# Antibody Fv mutants against a stress-response A/B barrel protein

The target is a stress-response A/B barrel domain-containing protein from leotiomyceta.

Target sequence: MGGKILRVTMFKIPGKENQLKLAENYKKLSTEALKDGKPYILSLQAGPTIEDSRSNGFTFVAKTEFASLEDMKYYDDEDQVHLSLKKTALQMNIQEIVILYAEPLVTL

Starting Fv, with heavy (H:) and light (L:) chains each numbered sequentially: VH: EVTLKESGPALVKPTQTLTLTCTFSGFSLSTIDVGVGWIRQPPGKALEWLANIYWTESLGYNPSLKNRLTISKDTSKNQVVLTMTNMDPVDTATYYCARRLFLGYDVWGQGTMVTVSS VL: DIQMTQSPSSLSASVGDRVTITCLASEDVDFTVAWYQQKPGKAPKLLIYAVDLLQSGVPSRFSGSGSGTDYTLTISSLQPEDFATYYCQQSYNKTGTFGGGTKVEIK

In silico complex, binder last:
């Protein structure tokens, strides 16, 4: 499928406790996620947002990078560590999730 | 309100291809963790999962039937289509479509009975 | 292919009884197990998903538990409307195998 995929996931999660719990789940994901027994997430950065009115109420952001669209679909559909994160997140009173992903045209 | 409805022929002859359409409303297939699947039930027997199409457009098929099944979507019509080739009398069943939300089929159609007979 | 072996295949119970139904997966299916109720002539109804999460509108007498290969649906105090057939289902790795069903009948 095409080239590298940059993905940004934004969450509206009330309460700092739940935001930090989500960060712990992303930490677990960064160390344990495997495809065919091998790491496949090229980079992962996640944390609570810094307060700013331009953030439109989003309180947590995760940035992930994949070598292909196929790897991103595996992440959504099959990665058990990511599915476990989703189950935990269902209990966090998340008000909104936005996912954007793209092939980067510009890289520093 | 979420609804799904199955449509297609009630009678199919052996060796023919069955095409079933699931028309749904009240949700979008692009919604996170949403899918639409097909499940069948022969009279008096257990549920048998057939296929699912996910919000990512990934496909899942029952491994024992995968060579006979194709699932696809038509987003412009809010439809999911199942095609099953080489029908046999043992394929006589009620066929359901259902919305999958995360890890469960939470809303089901009423089902459509398909009889495979000469 | 993942197999789901559901037991018992049928049981008889009285109103007020605690009922347990088990599913044994042929391999680890993690937390992907759901439970459904089906009455004659009707489509199945989701009760429990992700092992232990109660579907909206389902009475709290229904609960799920388990891990790995061994999963259980419990009805803490059986009611007249609970006489039905129950199915487990796993959803590991984009599959969706159902168990063979358990028919719960009034004693």
């Amino acid at each position: 499928m095409g080239g590298k995929i940059l993905r940004v996931t934004m969450f509206k999660i009330p309460g700092k406790e739940n935001q930090l719990k989500l960060a712990e789940n992303y930490k677990k994901l960064s160390t344990e996620a495997l495809k065919d027994g091998k790491p496949y997430i090229l980079s992962l950065q996640a944390g609570p947002t810094i307060e700013d009115s331009r953030s439109n109420g989003f309180t947590f952001v995760a940035k992930t990078e994949f070598a292909s669209l196929e790897d991103m679909k595996y992440y959504d559909d099959e990665d058990q560590v990511h599915l476990s994160l989703k189950k935990t997140a269902l209990q966090m009173n998340i008000q909104e999730i936005v996912i954007l992903y793209a092939e980067p045209l510009v890289t520093l | 309100e979420v609804t799904l409805k199955e449509s297609g022929p009630a009678l199919v002859k052996p060796t023919q291809t069955l095409t079933l359409t699931c028309t749904f409303s009240g949700f979008s297939l692009s919604t996170i963790d949403v899918g639409v699947g097909w499940i069948r039930q022969p009279p008096g027997k257990a549920l048998e999962w057939l296929a699912n199409i996910y919000w990512t457009e990934s496909l899942g098929y029952n491994p024992s039937l995968k060579n006979r099944l194709t699932i696809s979507k038509d987003t412009s019509k809010n439809q999911v289509v199942l095609t099953m080739t080489n029908m046999d009398p043992v394929d006589t069943a009620t066929y359901y479509c259902a919305r999958r939300l995360f890890l469960g089929y939470d809303v089901w159609g009423q089902g459509t009975m398909v009889t495979v007979s000469s | 292919d993942i197999q789901m072996t559901q037991s018992p295949s049928s049981l008889s119970a009285s109103v007020g009884d605690r009922v347990t139904i088990t599913c044994l997966a042929s391999e680890d299916v993690d937390f992907t197990v759901a439970w459904y109720q089906q009455k004659p002539g009707k489509a199945p109804k989701l009760l429990i998903y992700a092992v232990d999460l109660l579907q909206s509108g389902v009475p709290s007498r229904f609960s799920g538990s388990g891990s790995g290969t061994d999963y259980t649906l419990t009805i803490s105090s059986l009611q007249p409307e609970d006489f039905a057939t129950y199915y487990c289902q796993q959803s590991y790795n984009k599959t969706g195998t159902f168990g063979g069903g358990t028919k719960v009948e009034i004693k």

All structures and binding effects described here are predicted by a model, and none is an experimental result.

1. H:I32S and L:L53M together decrease predicted affinity relative to the starting Fv, which remains the template (the best design so far). In the template, H:Ile32 rests against target Ile97 and Ile99, and L:Leu53 against target Lys87. The mutant cannot be placed reliably. Serine probably gives up a hydrophobic contact, although either mutation could be responsible.

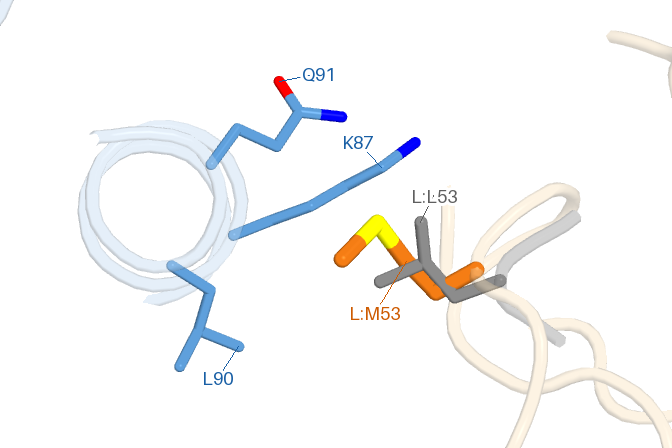
L:L53M beside target Lys87, Leu90 and Gln91, with the old side chain gray, the new one orange and target residues blue. In every panel, a dashed line is a polar contact in that particular model; the text counts only contacts that most of the models share.

2. With L:T32Y and L:A50D, predicted binding is greatly reduced. L:Thr32 only grazes target Gln80, whereas L:Ala50 lies against target Lys87 and hydrogen-bonds to it through the backbone. No dependable binding mode emerges. Aspartate might seem a good partner for lysine, but there may be too little room for one or both larger side chains.

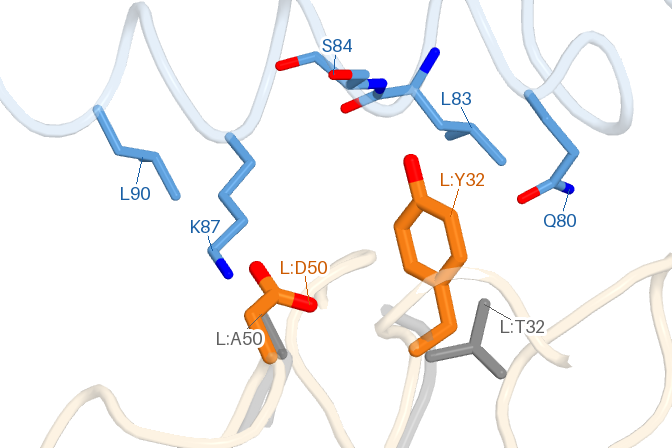
L:T32Y and L:A50D laid onto the template's pose, with target Gln80, Leu83, Ser84, Lys87 and Leu90.

3. H:D33Y is predicted to be very harmful. H:Asp33, in CDR-H1, forms a salt bridge with target Lys86, and with tyrosine there the Fv's placement becomes uncertain. A bulky neutral ring presumably cannot replace the charge pair.

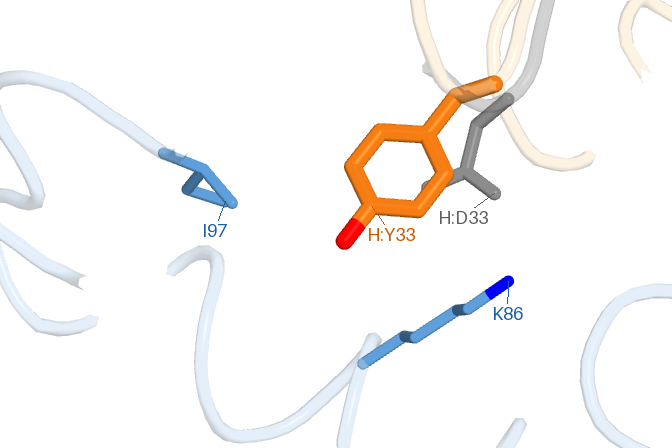
H:D33Y laid onto the template's pose, near target Lys86 and Ile97.

4. The predicted effect of H:Y54D with H:E57G is strongly negative. In CDR-H2, H:Tyr54 merely brushes target Asp77 and H:Glu57 target Lys73, so lost contacts hardly explain why the model cannot settle on a complex. Repulsion from Asp77, or a loop loosened by glycine, may contribute.

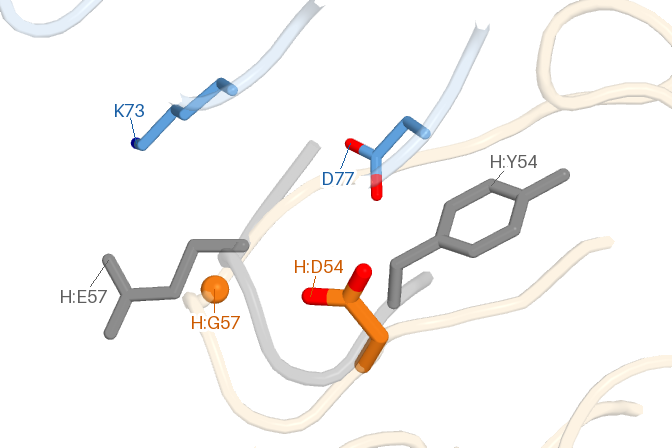
H:Y54D and H:E57G with target Lys73 and Asp77.

5. The mutant carrying H:D33E and L:L53M is less likely to bind, by the model. The original side chains meet target Lys86 and Lys87 respectively, and their replacements have no trustworthy position. Glutamate keeps the charge, so its extra length may spoil the salt bridge, but the methionine could equally be the cause.

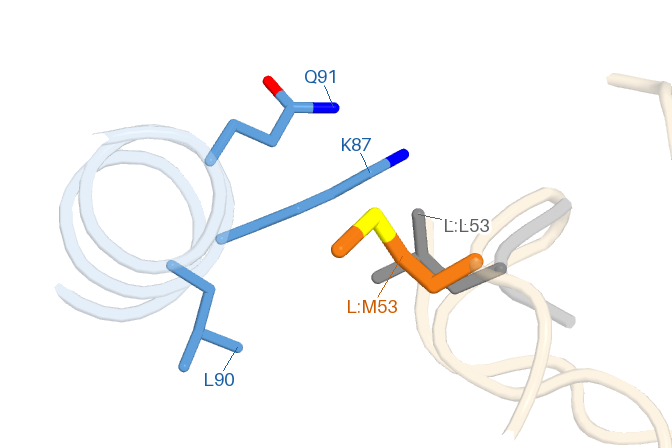
L:L53M with target Lys87, Leu90 and Gln91.

6. L:F31N sharply decreases predicted affinity. L:Phe31, in CDR-L1, covers Leu83, Ser84 and Lys87 on a target helix, and the asparagine mutant docks unconvincingly. A small polar amide is probably a poor match for a surface formed largely by leucine and the hydrocarbon stem of lysine.

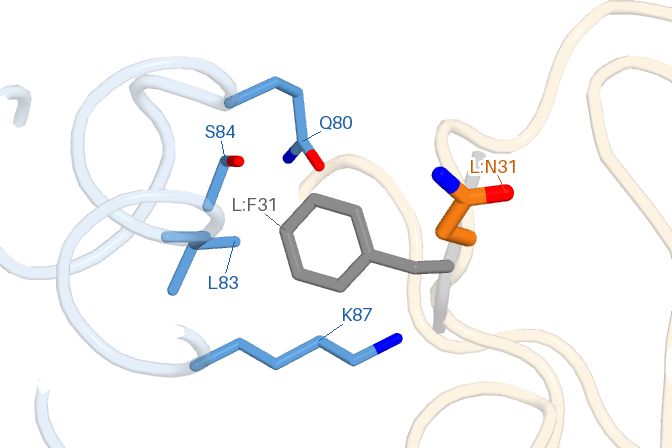
L:F31N near target Gln80, Leu83, Ser84 and Lys87.

7. For H:T56Y, predicted binding is reduced. H:Thr56 sits against target Asp77 and hydrogen-bonds to it, while its backbone bonds to target Lys73. The modelled mutant complex is too uncertain to show new contacts. Tyrosine also has a hydroxyl, but likely holds it too far out for the same role.

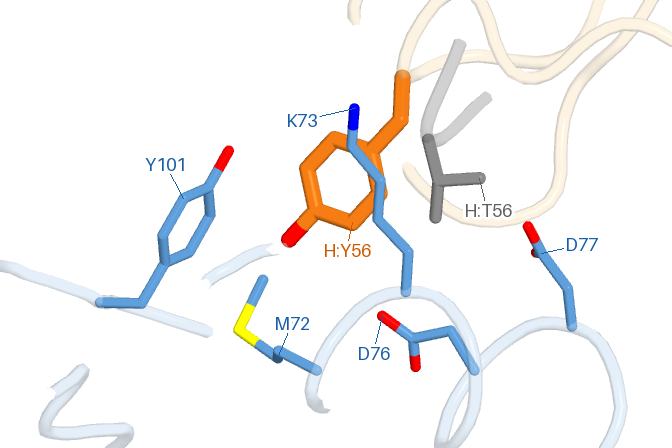
H:T56Y among target Met72, Lys73, Asp76, Asp77 and Tyr101.

8. L:F31I increases predicted affinity, and this mutant becomes the template. Isoleucine touches target Leu83, Ser84 and Lys87 just as phenylalanine does, so the contacts alone do not explain the gain. Taken with the asparagine result, it suggests that the site favors a hydrophobic side chain and that a compact, branched one fits better.

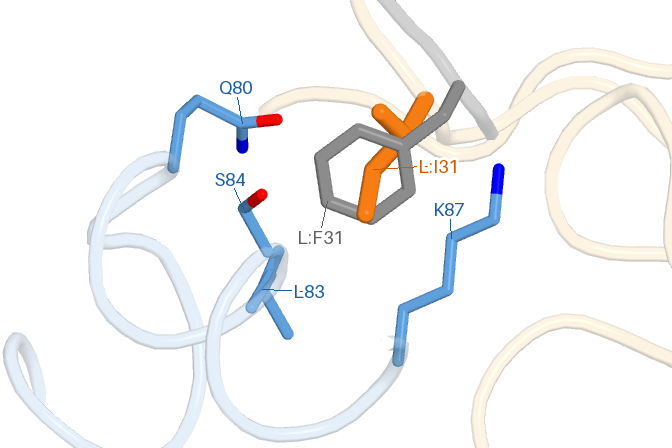
L:F31I near target Gln80, Leu83, Ser84 and Lys87.

9. Combining H:F102D with L:I31N has a strongly negative predicted effect. H:Phe102, in CDR-H3, lies across target Leu83, Lys86, Lys87 and Leu90, sharing the helix face with L:Ile31. With both made polar, the model finds no convincing arrangement, plausibly because the hydrophobic center of the interface is lost. Asparagine at L:31 is already unfavorable alone, so the aspartate's share is unknown.

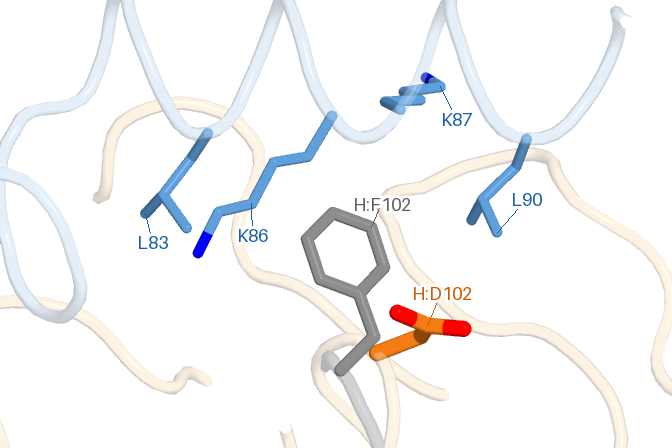
H:F102D laid onto the template's pose, with target Leu83, Lys86, Lys87 and Leu90.

10. L:L53Y is predicted to be harmful. Leucine at this CDR-L2 position leans on target Lys87. Tyrosine keeps that contact, extends to target Leu90 and Gln91, and hydrogen-bonds to Gln91 and the Lys87 backbone. These additions do not account for the result, and they show that a richer set of contacts need not make a better design.

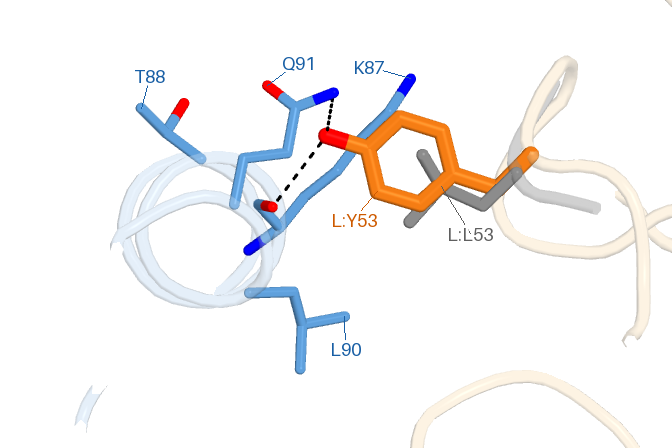
L:L53Y beside target Lys87, Thr88, Leu90 and Gln91.

11. H:T56R makes the Fv much less likely to bind, by the model. Arginine forms a salt bridge with target Asp76, but threonine's hydrogen bonds to target Lys73 and Asp77 disappear, along with its close fit against Asp77. As with tyrosine, a long side chain seems unsuited to this position, even with a complementary charge.

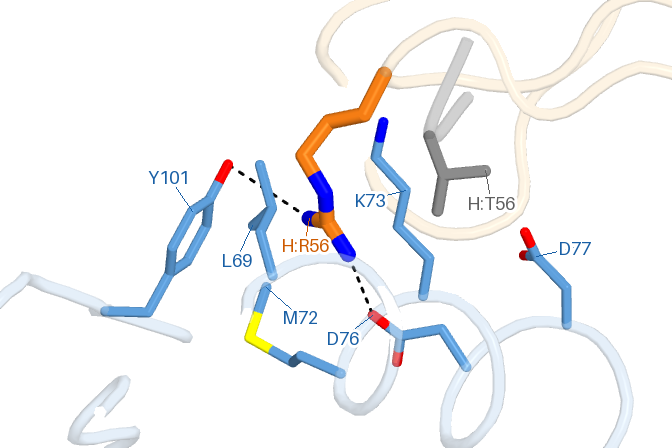
H:T56R among target Leu69, Met72, Lys73, Asp76, Asp77 and Tyr101.

12. With H:F102T and L:T32G, predicted affinity decreases steeply. The mutant loses the ring spanning target Leu83, Lys86, Lys87 and Leu90, as well as a side chain that skims target Gln80, and its docking is unresolved. The ring is the likelier cause given its broad contact, but glycine could also unsettle CDR-L1.

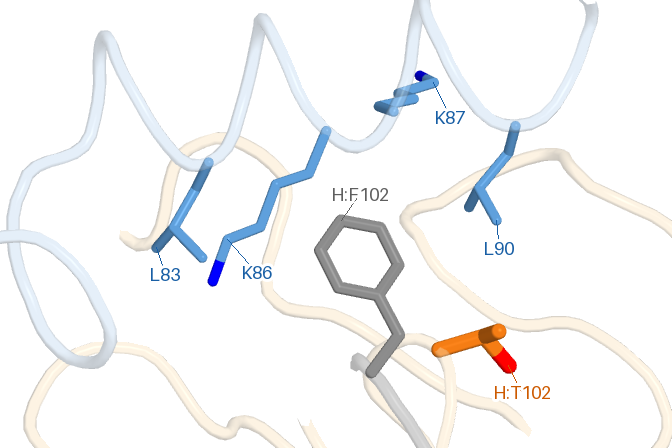
H:F102T with target Leu83, Lys86, Lys87 and Leu90.

13. H:D33N paired with H:Y105F reduces predicted binding. H:Asn33 still hydrogen-bonds to target Lys86 but cannot form aspartate's salt bridge. Neither tyrosine nor phenylalanine at H:105 touches the target consistently. The missing charge is the simplest explanation, though an indirect effect from H:105 remains possible.

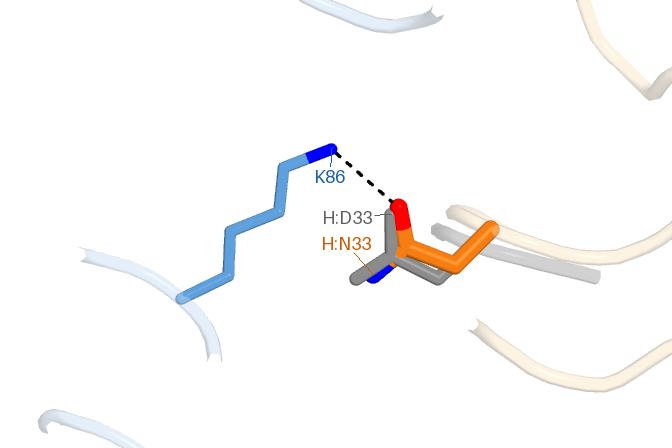
H:D33N next to target Lys86.

14. H:L101F is predicted to be helpful and joins the template. H:Leu101 makes no lasting contact with the target, whereas phenylalanine reaches target Leu90, probably extending the hydrophobic patch around H:Phe102. Elsewhere, H:Trp55 gains contact with target Ile99 and H:Thr56 loses its backbone hydrogen bond to target Lys73, so the effect may not be purely local.

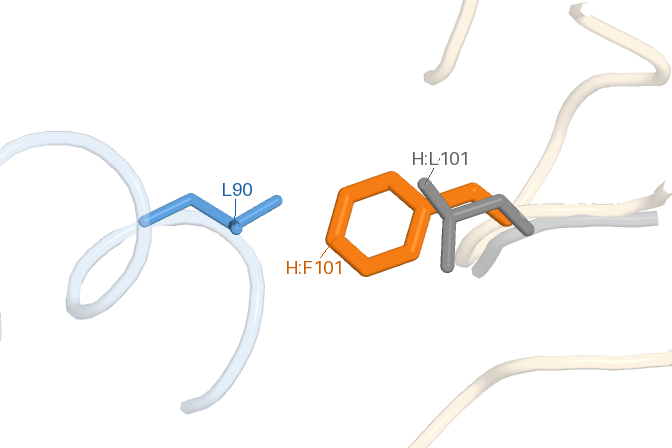
H:L101F next to target Leu90.

15. The predicted effect of H:S58R with L:D30Y is positive, and both enter the template. H:Ser58 offers a hydrogen bond to target Asp77. Arginine instead forms salt bridges with target Glu70, Asp77 and Glu78, bonds to the Lys73 backbone, and lies along Lys73, Tyr74 and Asp77. L:Tyr30 touches target Gln80, as the aspartate does. H:Trp55 trades its contact with target Ile99 for Asp77 and gains a hydrogen bond to Asp76, H:Thr56 recovers its backbone bond to Lys73, and H:Ile32 leaves target Ile97. Arginine's match to the acidic patch plausibly drives the gain, but neither mutation is tested alone.

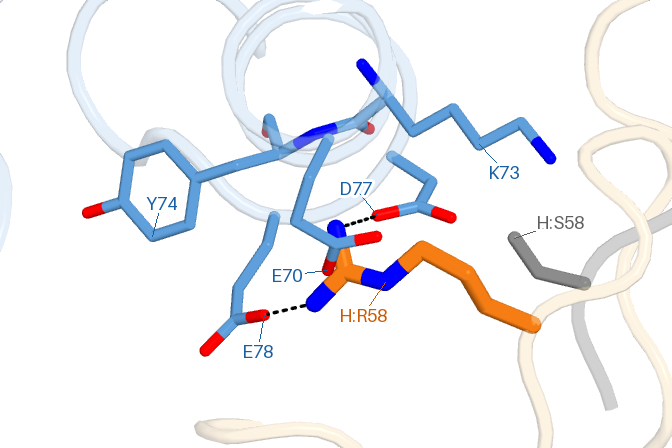
H:S58R among target Glu70, Lys73, Tyr74, Asp77 and Glu78.

16. L:D52W greatly decreases predicted affinity, leaving the template unchanged. L:Asp52 forms a salt bridge with target Lys87, and the tryptophan mutant yields no reliable complex. Lost charge, added bulk or both could be responsible.

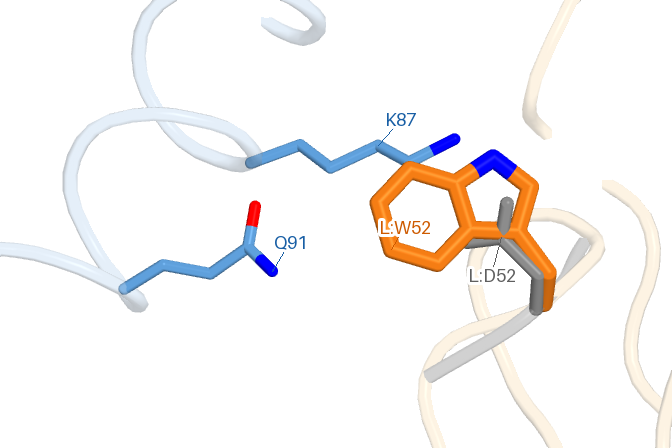
L:D52W beside target Lys87 and Gln91.

The best design overall is mutant 15, which carries L:F31I, H:L101F, H:S58R and L:D30Y. Its predicted binding is greatly improved over the starting Fv, and its interface is modelled with confidence.

Final Fv: VH: EVTLKESGPALVKPTQTLTLTCTFSGFSLSTIDVGVGWIRQPPGKALEWLANIYWTERLGYNPSLKNRLTISKDTSKNQVVLTMTNMDPVDTATYYCARRFFLGYDVWGQGTMVTVSS VL: DIQMTQSPSSLSASVGDRVTITCLASEDVYITVAWYQQKPGKAPKLLIYAVDLLQSGVPSRFSGSGSGTDYTLTISSLQPEDFATYYCQQSYNKTGTFGGGTKVEIK

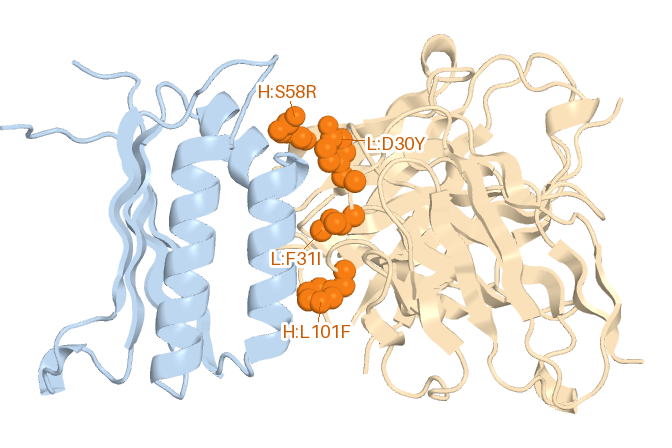
The final complex, with the target pale blue, the binder pale orange and side chains that differ from the start as orange spheres.

Against this target, the predictions favor hydrophobic cover for the helix face running from Leu83 to Leu90, with isoleucine at L:31 and phenylalanine at H:101 and H:102. They also favor short acidic partners for the lysines on that helix: H:Asp33 for Lys86 and L:Asp52 for Lys87. Small L:Ala50 and aliphatic L:Leu53 flank target Lys87, and H:Ile32 meets target Ile99 on a strand. Support for H:Ile32, H:Phe102 and L:Ala50 comes only from contacts and double mutants.

At the target's acidic patch of Glu70, Asp76, Asp77 and Glu78, the favored arrangement has a long, positive arginine at H:58 and a short, hydrogen-bonding threonine at H:56, with H:Trp55 alongside. The predictions argue against polar replacements on the hydrophobic face, removal of the charges facing Lys86 and Lys87, and large side chains at H:33, H:56, L:52 or L:53, even where these add contacts.